Fitting a nanobody to a bacterial single-stranded DNA-binding protein

A protein surface that mixes greasy side chains, charges and exposed backbone poses an awkward problem: a binder must cover the nonpolar parts without stranding polar groups away from water. The single-stranded DNA-binding protein of Negativicoccus succinicivorans offered such a site. All structures here, and all judgments of whether binding rose, fell or held, came from computation rather than measurement.

Target sequence: MNEVTLVGAIDGEIKAFQGERSTKASFRLVTSRTFNGKEFSDRHNIVLWGDKAQAAADHLTAGDVVMVKGRIGTRKYTKKDGTDAYITEITAYGIYKEVVGTNTNRDEVKVKASGLLKVNDEDIPF

Starting nanobody sequence: EVQLQASGGGLVQAGGSLRLSCAASGSDIMEYTMAWYRQSPGKERELVAKSALGRTSYADSVKGRFTISNDAAKNTVDLQMNSLKPEDTAVYYCNAKPLLLLSDRPLEYDVWGQGTQVTVSS

Co-folded model of the target and the binder:
Amino acid sequence: MNEVTLVGAIDGEIKAFQGERSTKASFRLVTSRTFNGKEFSDRHNIVLWGDKAQAAADHLTAGDVVMVKGRIGTRKYTKKDGTDAYITEITAYGIYKEVVGTNTNRDEVKVKASGLLKVNDEDIPF
Amino acid sequence: EVQLQASGGGLVQAGGSLRLSCAASGSDIMEYTMAWYRQSPGKERELVAKSALGRTSYADSVKGRFTISNDAAKNTVDLQMNSLKPEDTAVYYCNAKPLLLLSDRPLEYDVWGQGTQVTVSS
């Protein structure tokens, strides 16, 4: 079993690439947790392929709150200097978003992961 | 395919509290915008509170008194109602609206639970 569910906000731009076999999109997702009254953020590398990648490029933007369902993997690669490095990625098979533009009201009610609404890149150096 | 069962209604004195619960089966509530609506006789059904993706919103008439909460482990959505007033008297309904699944997912119709009566006496 390899199954990941994340709810968070998109951090930075969505990168899209049109490859020979398929379209790829990637973005960073920020999730928050509270421990001993303090909030902590984690950043996650999300990768999508094919129609999902195109849908992400077309319908997602920085700051969007989404649920990601996928699988996690860590792969090794060789850097320019010849040393090994590792990257952990979540390959998404589902991205869920609340429908926007259908007269959905959003008050200033704080999200349970409140760091997503109060957090920007300048305030949290992760 | 999601099915909703609302419970927790009853008679309560003004200033009192009630907790409504909506049990979902057949699907994961995290895939939905979950909401509570209410309807008084002779009035249209109105949105009371909703929750999606960790975000909540409330009707102005209930802000600060009502709290919506999801329990993913129990697959339930609750409405904690505090400082109840006679004007809160209504039939309360829980509702599930599918989130947008990116790619080729068509939108489904909303699903409604059966109502639960809340009566607040003076």
């Amino acid at each position: 079993m390899n199954e990941v569910t994340l709810v968070g906000a998109i951090d930075g731009e969505i990168k899209a690439f049109q490859g020979e076999r398929s379209t790829k999109a990637s973005f960073r997702l920020v999730t928050s947790r509270t421990f001993n009254g303090k909030e902590f953020s984690d950043r996650h590398n999300i990768v999508l392929w094919g129609d999902k990648a195109q849908a992400a490029a077309d319908h997602l933007t920085a700051g969007d709150v989404v649920m990601v369902k996928g699988r996690i993997g860590t792969r090794k690669y060789t850097k320019k200097d010849g040393t090994d490095a590792y990257i952990t990625e979540i390959t998404a098979y589902g991205i869920y978003k609340e429908v926007v533009g259908t007269n959905t009201n959003r008050d200033e009610v704080k999200v349970k992961a409140s760091g997503l609404l109060k957090v920007n890149d300048e305030d949290i150096p992760f | 395919e999601v099915q909703l069962q609302a419970s927790g209604g009853g008679l309560v004195q003004a200033g009192g509290s009630l907790r409504l619960s909506c049990a979902a089966s057949g699907s994961d509530i995290m895939e939905y915008t979950m909401a509570w609506y209410r309807q008084s006789p002779g009035k249209e059904r109105e949105l009371v509170a909703k929750s999606a993706l960790g975000r909540t919103s409330y009707a102005d008439s209930v802000k600060g008194r009502f709290t919506i909460s999801n329990d993913a482990a129990k697959n339930t959505v609750d409405l904690q109602m505090n400082s109840l007033k006679p004007e809160d008297t209504a039939v309360y309904y829980c509702n599930a609206k599918p989130l947008l699944l990116l790619s080729d997912r068509p939108l489904e119709y909303d699903v409604w639970g059966q109502g639960t009566q809340v009566t607040v006496s003076s």

Residues are numbered sequentially along each chain, not by an antibody scheme. Initially, the binder's CDR1 covered target Met67 and Tyr96 and formed salt bridges to Lys69. CDR2 lay against target Val65, Val66, Lys97 and Glu98. In CDR3, binder Leu100 and Leu102 made backbone hydrogen bonds with target Lys97 and Ile95, respectively.

The first step was T33K/K50H/L99F/L100D. Next to the starting design, this variant was predicted to bind far worse. Binder Lys50 had formed a salt bridge with target Glu98, which Thr33 grazed, while binder Leu99 and Leu100 had lain along target residues 96 to 98. No reliable pose emerged, so the loss could not be traced to one mutation.

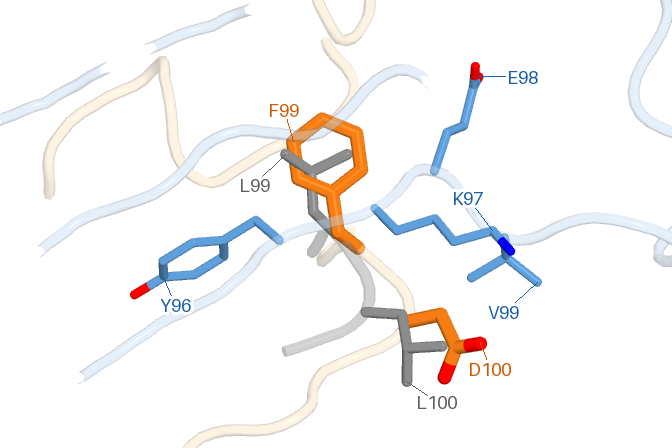
L99F/L100D overlaid on the earlier pose near target Tyr96, Lys97 and Glu98, with old side chains gray, new ones orange and target residues blue. In every panel, a dashed line is a polar contact in that particular model; a bond that most other predictions lack is treated as absent in the text.

The complex with L101N/S103G was predicted to be tighter than the starting one. Binder Leu101 had simply rested on target Gly94 and Tyr96. Asn101 still covered Tyr96 but also hydrogen-bonded to target Lys52 and the backbone of Ile95. Gly103 gave up serine's contact with Lys52, and the binder's Leu102 backbone bonded to that lysine. An amide probably suited this polar strand edge, although glycine's flexibility may also have helped. Both mutations were kept.

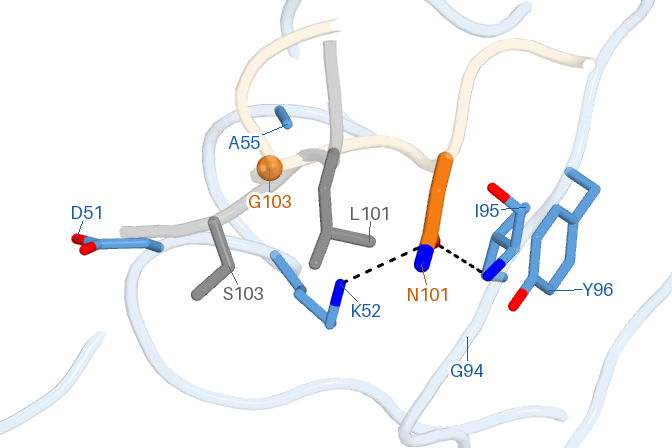
L101N/S103G beside target Lys52, Ile95 and Tyr96.

N101V/G103W came next, and was a probable impairment relative to the best design so far. Binder Val101 stayed on target Tyr96 but could not make asparagine's hydrogen bonds, and the Leu102 bond to target Lys52 also vanished. Trp103 spread across the target from Leu48 and Ala55 to Ile95, yet the added surface apparently did not compensate.

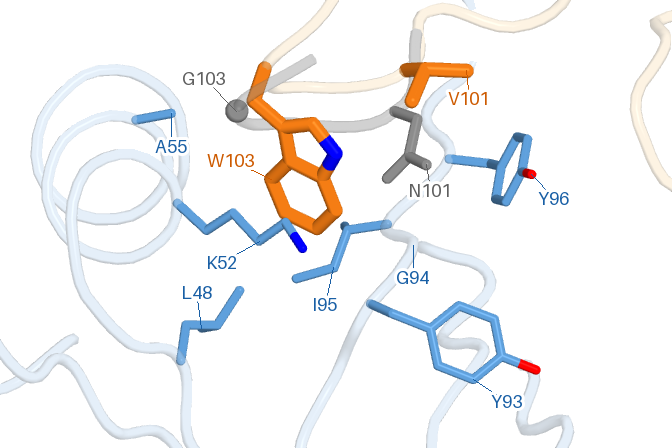
N101V/G103W among target Leu48, Lys52, Ala55, Ile95 and Tyr96.

The complex bearing T33Q/L53I/G103H/D110S was likely much looser than that of the best design so far. Of the binder residues replaced, only Leu53 had been well seated, against target Val65, Val66 and Lys97. The variant had no dependable pose to reveal the cause.

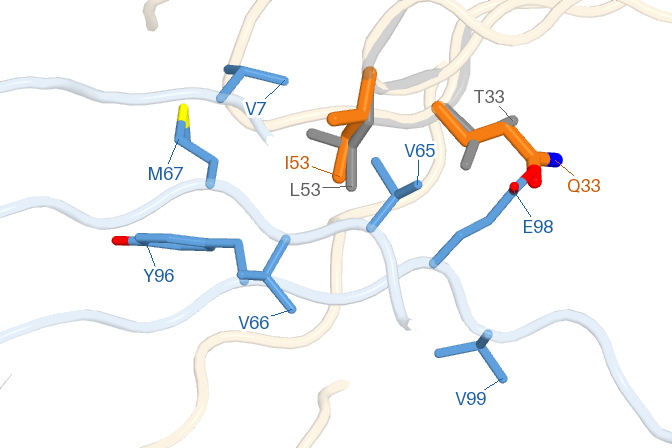
T33Q/L53I overlaid on the earlier pose near target Val65, Val66 and Glu98.

With N101Q/L102Q, the binder was expected to hold the target less avidly. Binder Gln102 preserved leucine's contacts with target Leu60 and Ile95, but not its backbone bond to Lys52. Gln101 lost the hydrogen bonds to target Lys52 and Ile95, and binder Glu31 slipped off Tyr96. Glutamine is one methylene longer than asparagine, which suggested that the amide's reach mattered, though Gln102 may have shared the blame.

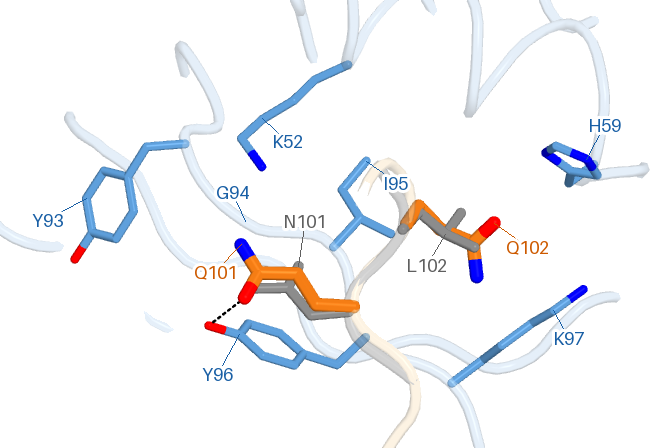
N101Q/L102Q near target Lys52, Ile95 and Tyr96, with the old binder overlaid on the new pose.

K50H/E108R could be called neutral for predicted binding, and was not retained. Binder His50 traded the salt bridge with target Glu98 for contact with Arg106, and binder Leu100 settled against target Lys97. Position 108 had no lasting contact in either form. The Lys50 salt bridge thus seemed replaceable.

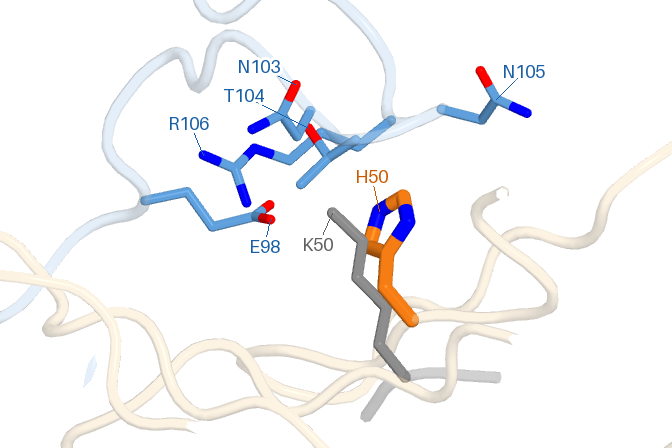
K50H near target Glu98 and Arg106.

Next to the best design so far, the E31F variant was predicted to bind better. Binder Glu31 had paired with target Lys69 and touched Tyr96, whereas Phe31 lay against Met67, Lys69 and Tyr96 together. The shifted pose also lacked the salt bridges from binder Asp28 to target Lys69 and from binder Arg55 to target Glu98. Exposed ion pairs often contribute little because water competes for them, so covering this patch with a ring was plausibly worth more. Phe31 was carried forward.

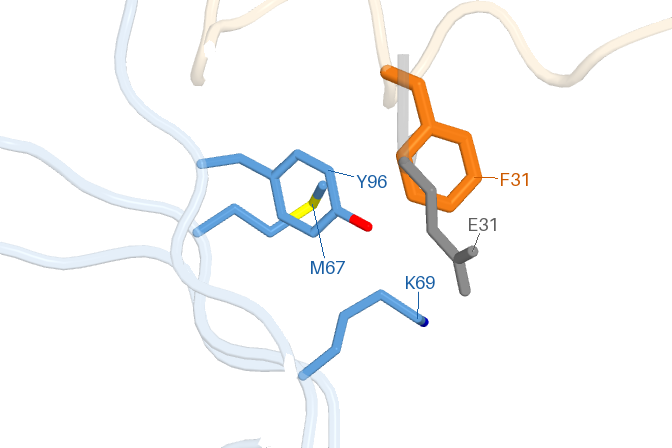
E31F against target Met67, Lys69 and Tyr96.

The complex with F31L/R55L/R105S/L107F was computed to be less tight than that of the best design so far. Binder Leu31 reached only target Tyr96, leaving Met67 and Lys69. Leu55 touched target Val65 as arginine had, and neither Ser105 nor Phe107 found a steady partner. Binder Thr33 gained a hydrogen bond to target Glu98. Reduced coverage at position 31 was a reasonable, though unisolated, explanation.

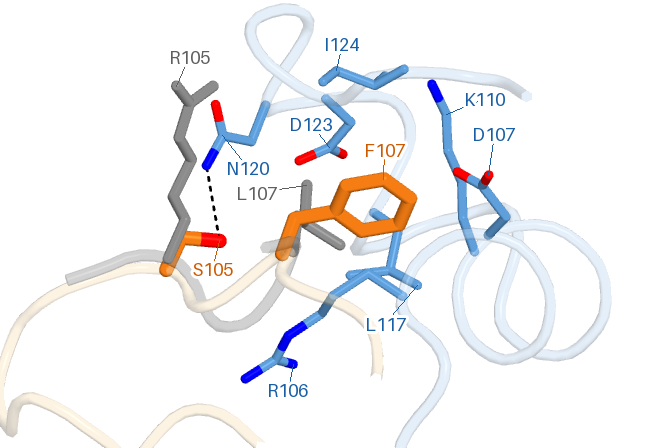
R105S/L107F near target Arg106, Asp107, Lys110 and Leu117.

K97L/L102T was probably a wash. The binder's Lys97 had brushed target Val99, and its replacement leaned on Ala113. Binder Thr102 added contact with target Ala55 and a side-chain hydrogen bond to the Ile95 backbone, but binder Asn101 lost its bonds to target Lys52 and, as then modelled, Tyr96. Gains and losses seemingly cancelled, and neither mutation was adopted at this step.

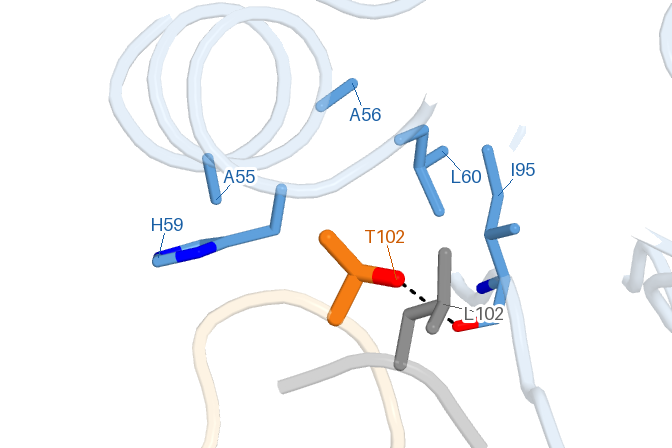
L102T beside target Ala55, Leu60 and Ile95.

The complex bearing E108A was likely no different in strength from that of the best design so far. Neither glutamate nor alanine engaged the target consistently from this CDR3 position, so the charge appeared dispensable. The design stayed as it was.

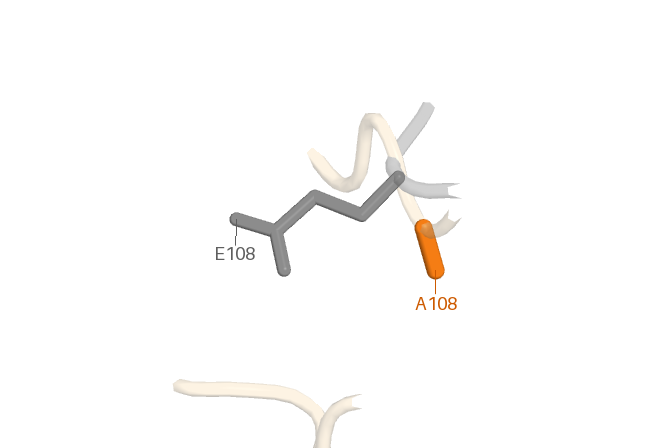
E108A, with no target residue close enough to be drawn.

With L102T alone, the binder was expected to hold the target about as before. Binder Thr102 nestled against target Ala55, His59 and Leu60, kept the backbone pairing with Ile95 and added a hydroxyl bond to that residue's backbone. Binder Asn101 again lost its bonds to target Lys52 and Tyr96. Threonine evidently offered an even exchange, and leucine remained.

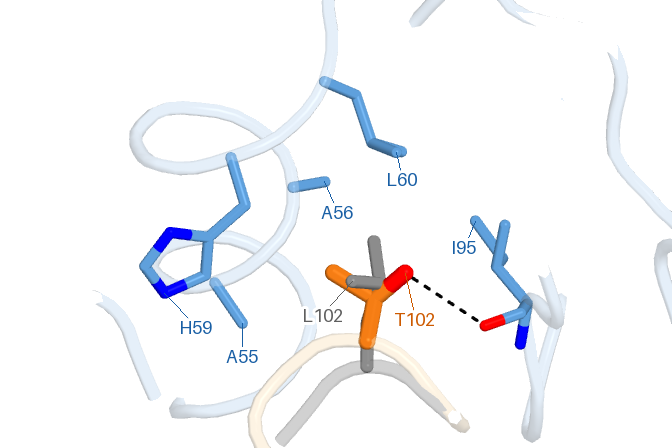
L102T among target Ala55, His59, Leu60 and Ile95.

N101K/L102K could be called a heavy loser in predicted binding. It replaced the binder residues that gripped target Ile95 and Lys52, and no credible pose remained. Long cations beside Lys52 and the nonpolar Leu60 could have met repulsion and poor solvation, but this was only an inference.

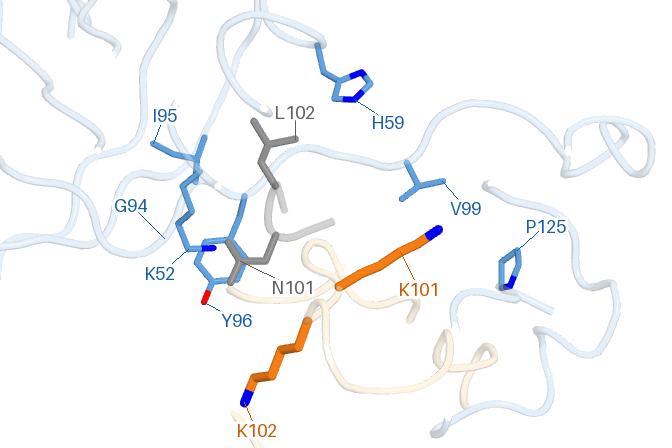
N101K/L102K overlaid on the earlier pose near target Lys52, Ile95 and Tyr96.

Next to the best design so far, A52V/L102T/L107P/E108A was predicted to bind better. In the binder, Val52 rested on target Glu98 as alanine had, Thr102 again bonded to target Ile95, and Ala108 grazed target Thr104. Pro107 lay on target Val99, where leucine had only brushed Lys112. Some contacts lapsed, including binder Phe31 with target Lys69, Leu99 with Glu98, and the Asn101 bond to Tyr96. Since L102T and E108A had each been neutral alone, the gain presumably came from valine's bulk, proline's packing and stiffness, or the combination. All four were kept.

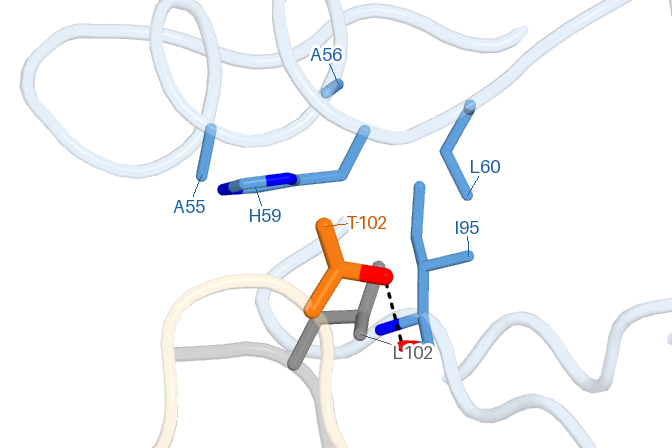
L102T beside target Ala55, His59, Leu60 and Ile95.

The complex with M30I/V52R/L53I/A108H was computed to be far less tight than that of the best design so far. Binder Ile30 only skimmed target Met67, which methionine had covered, binder Arg55 left target Val65, and His108 found no stable partner. Yet Ile53 kept leucine's contacts, Arg52 formed a salt bridge with target Glu98, and binder Phe31 and Leu99 regained their lapsed contacts. These changes did not readily explain so large a loss.

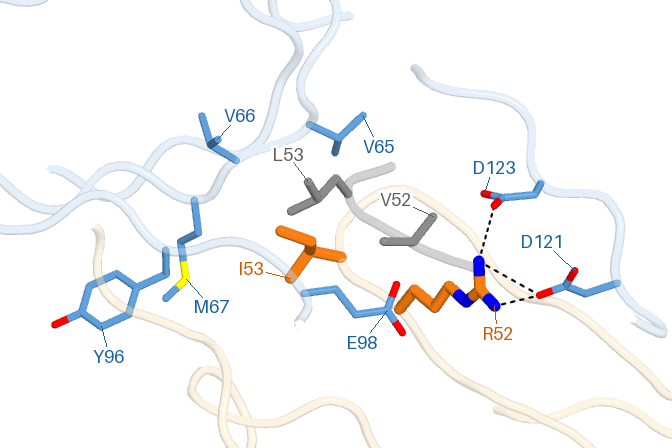
V52R/L53I near target Val65, Val66 and Glu98.

K50R/K97A/N101Y/T102E was a probable impairment, and a large one. Binder Arg50 failed to keep the salt bridge with target Glu98, and binder Ala97 and Pro107 no longer covered target Val99. Tyr101 hydrogen-bonded to the backbone of target Tyr93 instead of Ile95. Glu102 lost threonine's side-chain bond to Ile95 and put a charge beside target Leu60. Any of these might have contributed.

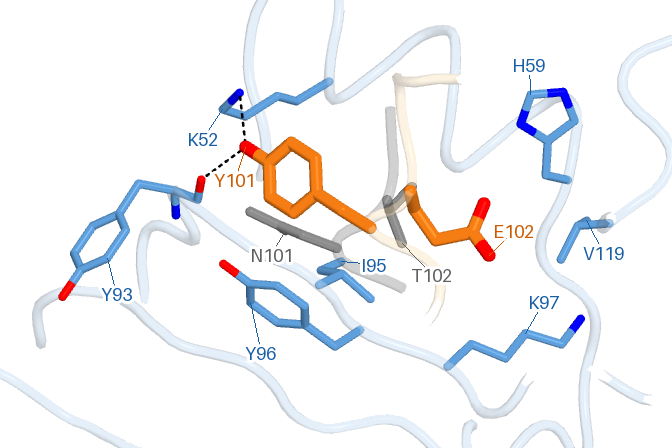
N101Y/T102E near target Tyr93, Ile95 and Tyr96.

The best design overall therefore carried E31F/A52V/L101N/L102T/S103G/L107P/E108A. Its interface was modelled with confidence, and it was predicted to bind far better than the starting nanobody.

Final sequence: EVQLQASGGGLVQAGGSLRLSCAASGSDIMFYTMAWYRQSPGKERELVAKSVLGRTSYADSVKGRFTISNDAAKNTVDLQMNSLKPEDTAVYYCNAKPLLNTGDRPPAYDVWGQGTQVTVSS

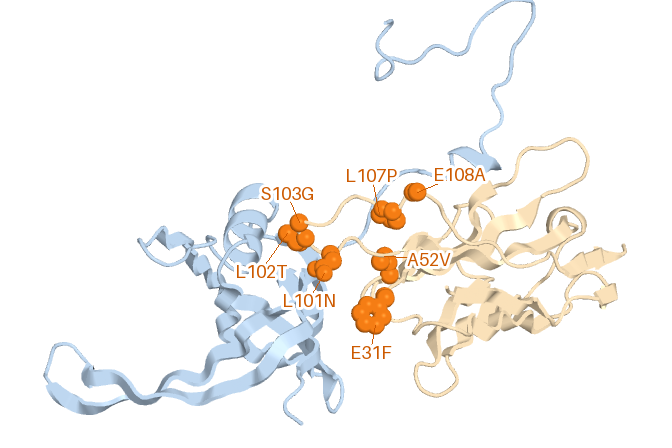
The final complex, with the target pale blue, the binder pale orange and side chains that differ from the start as orange spheres.

For this target, the predictions favored a CDR3 whose backbone, at binder positions 100 and 102, paired with target Lys97 and Ile95. They favored a short amide at 101 to bond to the Ile95 backbone, leucine or threonine at 102 against target Leu60, and glycine at 103, though that was never tested alone. The clearest single preference was phenylalanine at binder 31, over target Met67 and Tyr96. The best model also placed binder Met30 on Met67, Leu53 on Val65 and Val66, Leu99 on Tyr96, and Pro107 on Val99, with Lys50, Val52 and Arg55 around target Glu98. The predictions argued, always from combined mutations, against replacing Asn101, putting a charge at 102, enlarging 103, or introducing β-branched residues at 30 and 53. An added salt bridge or a larger contact surface did not by itself ensure tighter predicted binding.